# Mutating a minibinder against glutamyl-Q tRNA(Asp) synthetase

The target was glutamyl-Q tRNA(Asp) synthetase from Enterobacterales, a tRNA-modifying enzyme. Its site comprised an exposed strand edge and neighbouring helices and loops, which a 76-residue minibinder met with helices and strands of its own.

Target sequence: MRIRQQHPVTQFTDQLRGIIHADEKLAREDFIIHRRDGLFAYNLAVVVDDHFQGVTEIVRGADLIEPTVRQISLYQLFGWKVPDYIHLPLALNPQGAKLSKQNHAPALPKGDPRPVLIAALQFLGQQAEAHWQDFSVEQILQSAVKNWTLTAVPESAIVNSTFSNASC

Starting binder sequence: MRRDDEDDDEILFLMILLHVIAQFAGEEMEEIDSDIQRLATRRGLRLSLYRERDDDDDDPDGFTVRRVRPPDRRRR

All structures and changes in binding were computed, and none was checked by experiment. Each mutant was built on and compared with the working design, the best obtained up to that point. Residues belong to the binder unless assigned to the target.

## Mutant 1

The p.Arg53Lys/p.Pro60Ala/p.Val65Pro mutant ranked far lower. Loop positions 53 and 60 made little or no contact before or after. Val65, in the second strand, paired backbones with target Val59. Proline kept a hydrogen bond there, but it lacks an amide hydrogen and may have strained the strand.

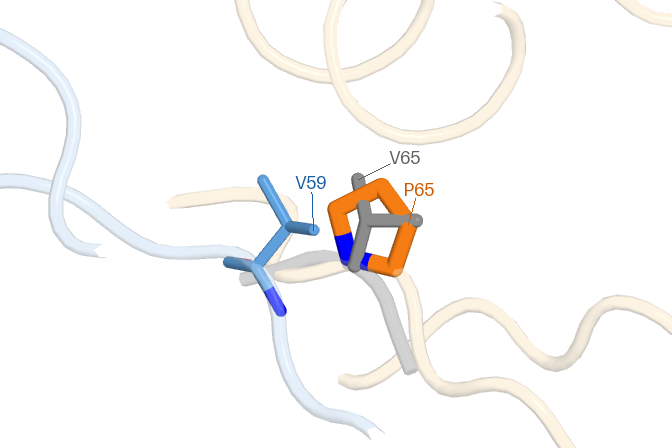
Binder p.Val65Pro beside target Val59, with the old side chain gray, the new one orange and target residues blue. Dashes in these pictures mark polar contacts in a single prediction; the discussion ignores those that don't recur across predictions.

## Mutant 2

Computed binding went down with p.Val20Leu/p.Gln23Phe/p.Asp55Glu. In the first helix, Leu20 exchanged target Ala120 for Leu88, while Phe23 lay against target Ala91 and Leu99 but could not reproduce glutamine's hydrogen bond to the Ala91 backbone. Loop position 55 stayed unengaged. Crowding or the missing bond may have been responsible.

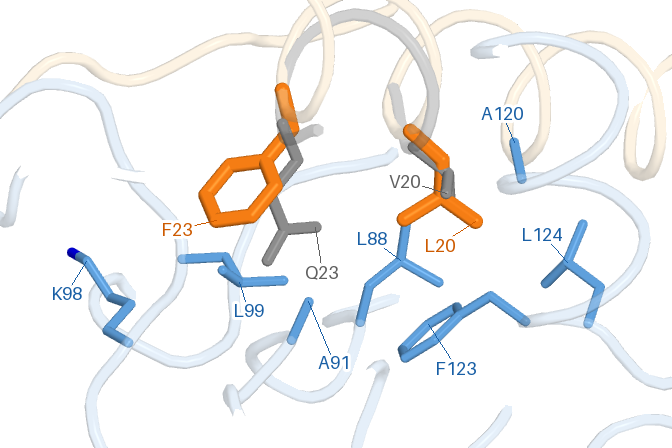
Binder p.Val20Leu/p.Gln23Phe near target Leu88, Ala91, Leu99 and Phe123.

## Mutant 3

With p.Asp9Glu/p.Ile32Ala/p.Arg69Tyr, the modelled interaction was essentially unchanged. Ala32, in the second helix, gave up isoleucine's packing against target Pro113 and Leu117, and positions 9 and 69 remained marginal. New contacts elsewhere, including a salt bridge from Arg42 to target Glu138, may have compensated.

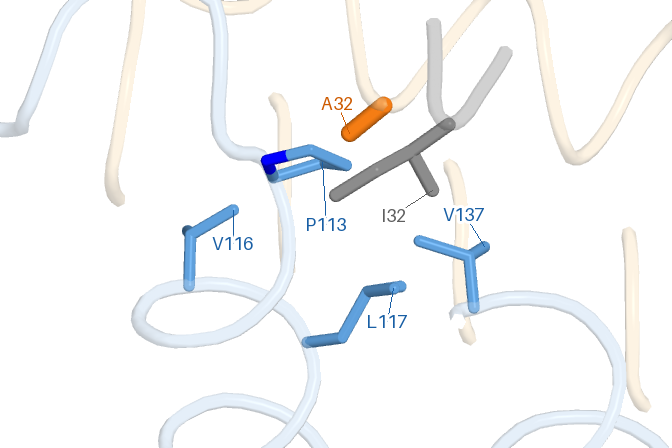
Binder p.Ile32Ala near target Pro113, Val116 and Leu117.

## Mutant 4

On its own, p.Gln23Ile ranked lower. Isoleucine lost the hydrogen bond to target Ala91 and only grazed that residue and target Leu99. As with phenylalanine, a nonpolar side chain seemed a poor partner for exposed backbone.

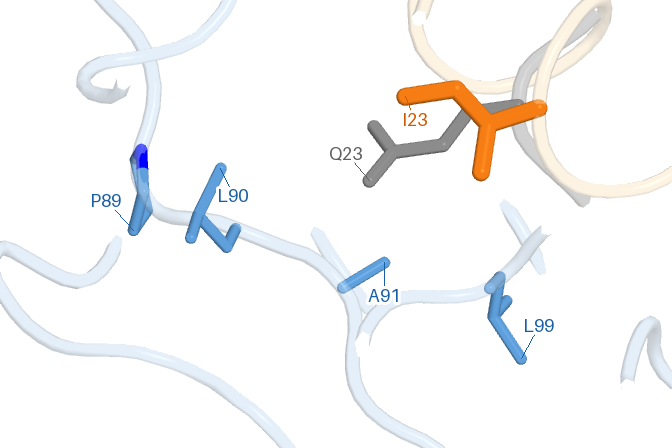
Binder p.Gln23Ile near target Pro89, Ala91 and Leu99.

## Mutant 5

The modelled interaction became much weaker with p.Met15Tyr/p.Leu39Ile/p.Glu52Tyr. Met15, in the first helix, had rested on target Glu57 and Val59, whereas the more rigid tyrosine found no stable contact. Tyr52, in the first strand, traded a hydrogen bond to target Tyr42 and a salt bridge to target Arg60 for packing on target Tyr42 and Val46. Position 39 lost only a faint contact.

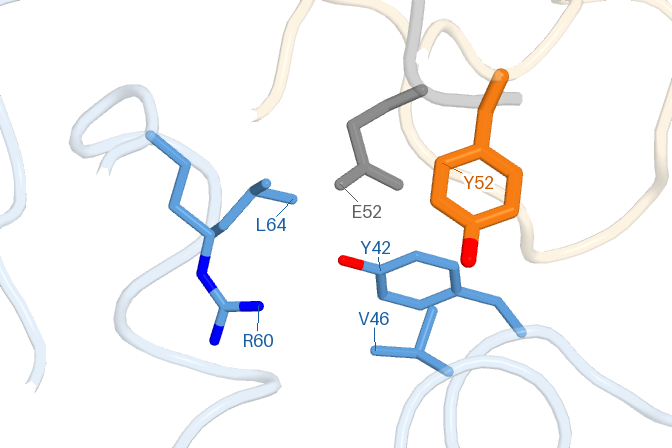
Binder p.Glu52Tyr among target Tyr42, Val46, Arg60 and Leu64.

## Mutant 6

The p.Glu27Tyr mutation left computed binding about level. Glu27, in the second helix, had merely brushed target His104, and tyrosine found no lasting partner, so little was apparently at stake.

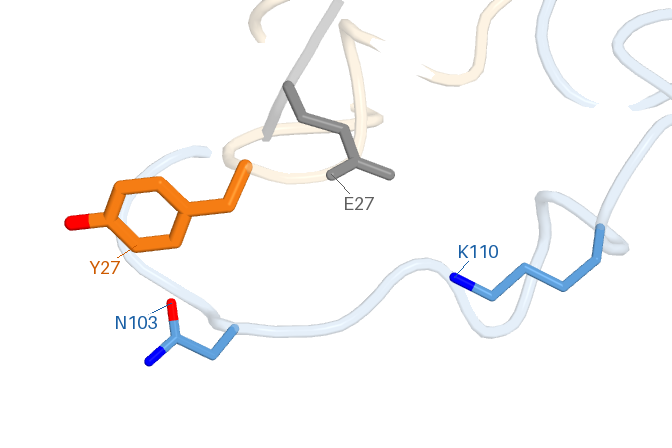
Binder p.Glu27Tyr with target Asn103 and Lys110.

## Mutant 7

Computed binding went up with p.Ile16Ser, which became the working design. Ile16, in the first helix, had packed against target Val59, Ile86, Leu88 and Leu124; serine retained only Leu124. Elsewhere, Leu17 reached target Ala120, Arg42 formed a salt bridge with target Glu138, and Arg69 paired backbones with target Gln53, while Gln23 lost target Ala91. The local contacts did not explain the gain, although a smaller residue may have let the binder settle differently.

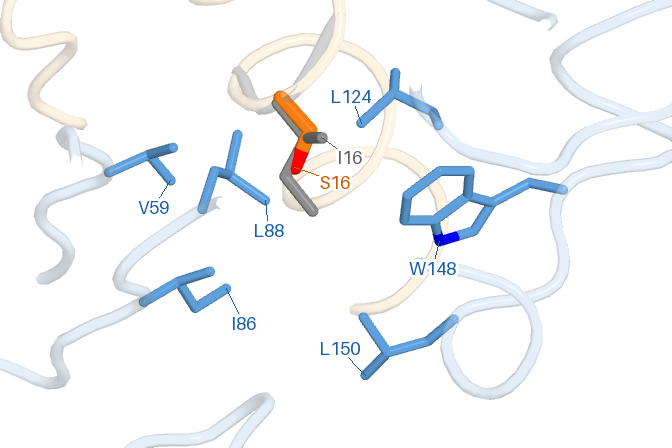
Binder p.Ile16Ser among target Val59, Ile86, Leu88 and Leu124.

## Mutant 8

The p.Gln23Asn mutant ranked about the same. Gln23 now only skimmed target Leu99, and asparagine similarly skimmed target His104. With the hydrogen bond already absent, shortening the amide side chain probably cost little.

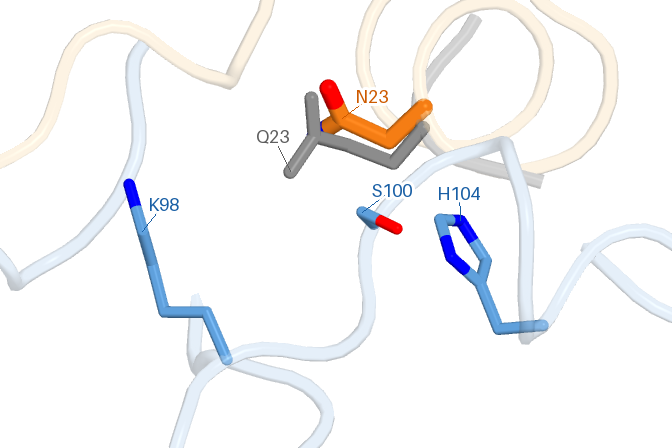
Binder p.Gln23Asn near target Lys98, Ser100 and His104.

## Mutant 9

No clear change in computed binding followed p.Asp9Val/p.Glu52Tyr/p.Asp61Glu. Val9 replaced a backbone hydrogen bond to target Trp148 with packing. Tyr52 stayed against target Tyr42 and Leu64 and hydrogen-bonded to target Asp63. Glu61, in the second strand, escaped repulsion from that aspartate but exchanged a salt bridge to target Lys98 for a backbone hydrogen bond. Tyr52 was thus tolerable here, which shifted suspicion for mutant 5 towards Tyr15.

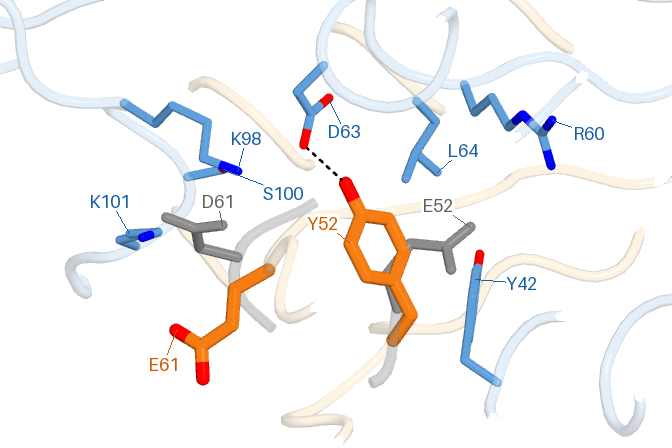
Binder p.Glu52Tyr/p.Asp61Glu near target Tyr42, Asp63, Leu64 and Lys98.

## Mutant 10

For p.Ile21Val/p.Phe24Leu/p.Arg53Leu, the ranking hardly moved. In the first helix, Val21 loosened its hold on target Val116 and Leu117, and Leu24 kept target Ala119 and Ala120 but lost Leu99, Phe123 and Phe163. Position 53 lost a marginal contact. Recovery of the Gln23 hydrogen bond to target Ala91 may have offset the reduced packing.

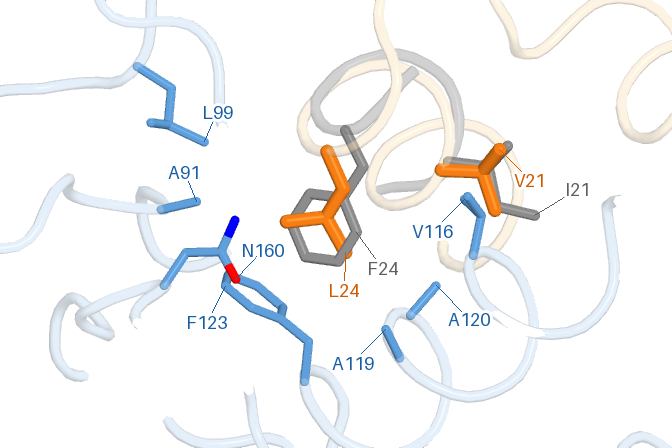
Binder p.Ile21Val/p.Phe24Leu near target Leu99, Val116, Ala120 and Phe123.

## Mutant 11

Computed binding fell sharply with p.Phe13Asp/p.Leu17Asn/p.Arg66Ser, and no reliable complex was obtained. In the first helix, Phe13 had packed against target Leu121, Ala144, Val145 and Trp148, and Leu17 against target Leu117, Ala120 and Leu121. Arg66, in the second strand, had formed a salt bridge with target Asp50. Polar groups facing a hydrophobic surface and the lost charge pair could each have contributed.

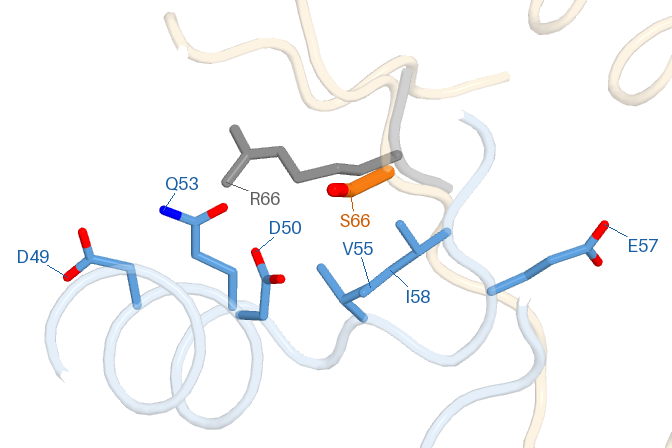
Binder p.Arg66Ser near target Asp50, Gln53 and Val55.

## Mutant 12

The p.Leu12Tyr/p.Leu17Arg/p.Glu31Val mutant ranked far lower, and its placement on the target was uncertain. Leu12, in the first helix, had contacted target Ile86, and Glu31, in the second, target Pro113. Burying a charge in the nonpolar surroundings of position 17 was a plausible but untested cause.

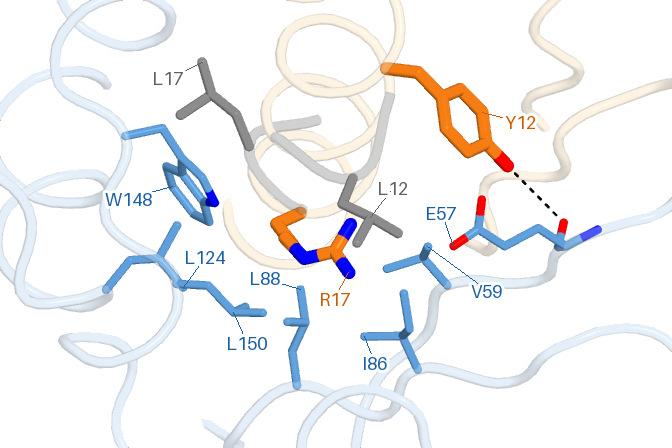
Binder p.Leu12Tyr/p.Leu17Arg with target Val59, Ile86, Leu88 and Leu124.

## Mutant 13

The modelled interaction grew stronger with p.Leu17Val/p.Ala25Gly/p.Glu31His, and all were carried into the working design. Val17 stayed hydrophobic but touched target Leu117, Leu121, Leu124 and Leu141 only lightly. Gly25, in the loop between the helices, lost target Leu108, while His31 kept target Pro113 and added Val137. Glu28 also gained a hydrogen bond to the backbone of target Gly111. The second helix may have seated better, though no mutation could be credited individually.

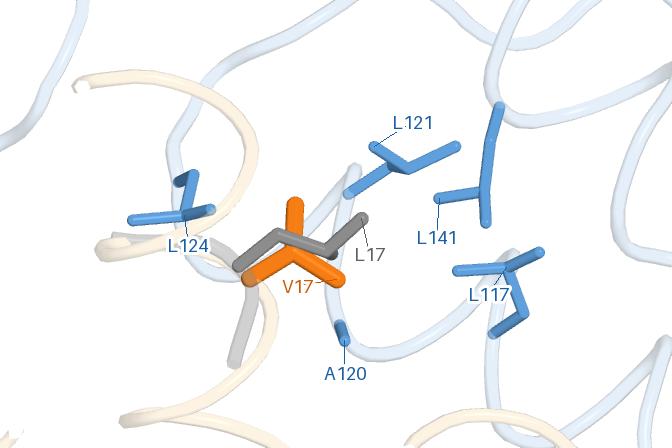
Binder p.Leu17Val among target Leu117, Leu121, Leu124 and Leu141.

## Mutant 14

A large drop in computed binding accompanied p.Phe13Gly/p.Met15Tyr/p.Arg69Lys. Glycine, which also tends to destabilise helices, reduced the extensive packing of Phe13 to a faint contact with target Trp148. Tyr15 again failed to replace methionine along target Glu57 to Val59. Lys69 moved its backbone pairing from target Gln53 to Gly54, so the helix mutations seemed the likelier causes.

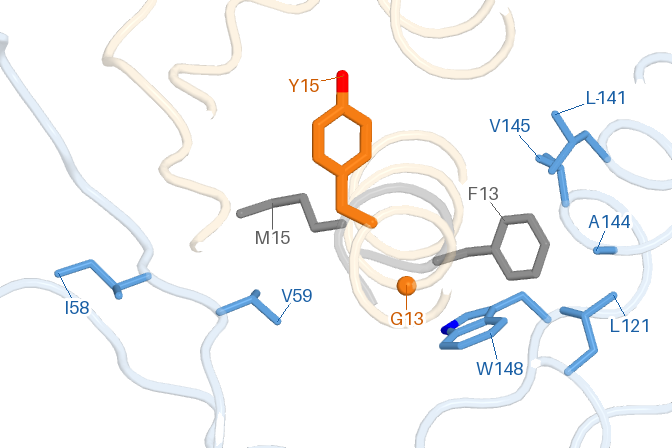
Binder p.Phe13Gly/p.Met15Tyr near target Val59, Leu121, Val145 and Trp148.

## Mutant 15

Introduced alone, p.Phe13Asp weakened the modelled interaction. Aspartate still touched target Val145 and Trp148 but lost Leu121, Leu141 and Ala144, and Phe24 lost some of its packing too. A short, charged side chain apparently could not fill this hydrophobic pocket.

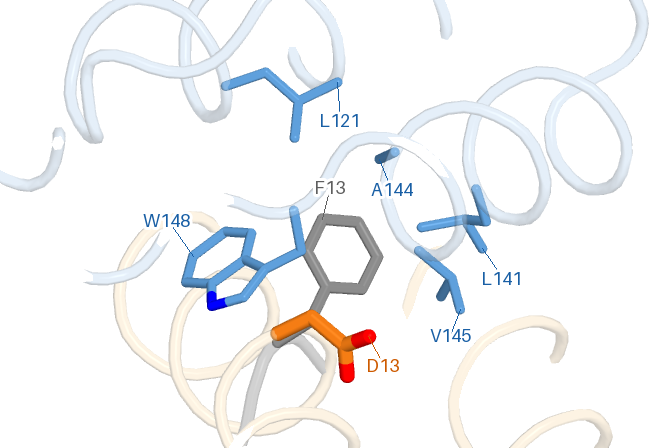
Binder p.Phe13Asp among target Leu121, Leu141, Ala144, Val145 and Trp148.

## Mutant 16

The p.His19Asp/p.Arg51Gln/p.Arg69Ser mutant ranked level with the working design. Asp19, in the first helix, kept target Arg60 and Leu88 but lost Val59 and a hydrogen bond to Gly61. Gln51, in the first strand, lost a hydrogen bond to target Ser100, while Ser69 bonded to the backbone of target Gly54. The lost bonds seemed dispensable in this combination.

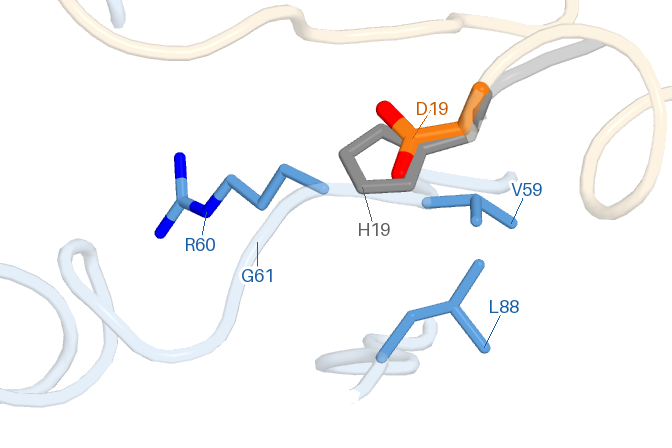
Binder p.His19Asp near target Val59, Arg60, Gly61 and Leu88.

## The final design and what the target favoured

The best design was mutant 13, carrying p.Ile16Ser/p.Leu17Val/p.Ala25Gly/p.Glu31His. It ranked higher than the start, and its interface was predicted with confidence.

Final binder sequence: MRRDDEDDDEILFLMSVLHVIAQFGGEEMEHIDSDIQRLATRRGLRLSLYRERDDDDDDPDGFTVRRVRPPDRRRR

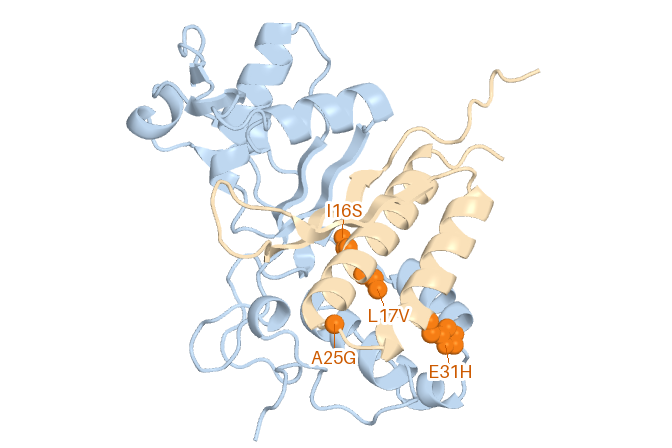
The final complex, with the target pale blue, the binder pale orange and side chains differing from the start shown as orange spheres.

The predictions favoured a first helix with a large hydrophobic residue, Phe13, in the pocket between target Leu121 and Trp148, and with small Ser16 rather than isoleucine. They also favoured Gln23, able to bond to the backbone of target Ala91, over nonpolar replacements. Evidence from combined mutations pointed to flexible Met15 along the target strand and a modest hydrophobic residue at 17.

In the final model, Val20 and Phe24 covered target Ala120 and Phe123, His31 and Ile32 covered target Pro113 and Val137, Val65 and Arg67 paired with the target strand, and Arg66 met target Asp50. Positions 27 and 69 appeared permissive.

The predictions argued most directly against aspartate at 13 and isoleucine at 23. Glycine at 13, tyrosine at 15, asparagine or arginine at 17 and proline at 65 also seemed best avoided, although each was tested only alongside other mutations.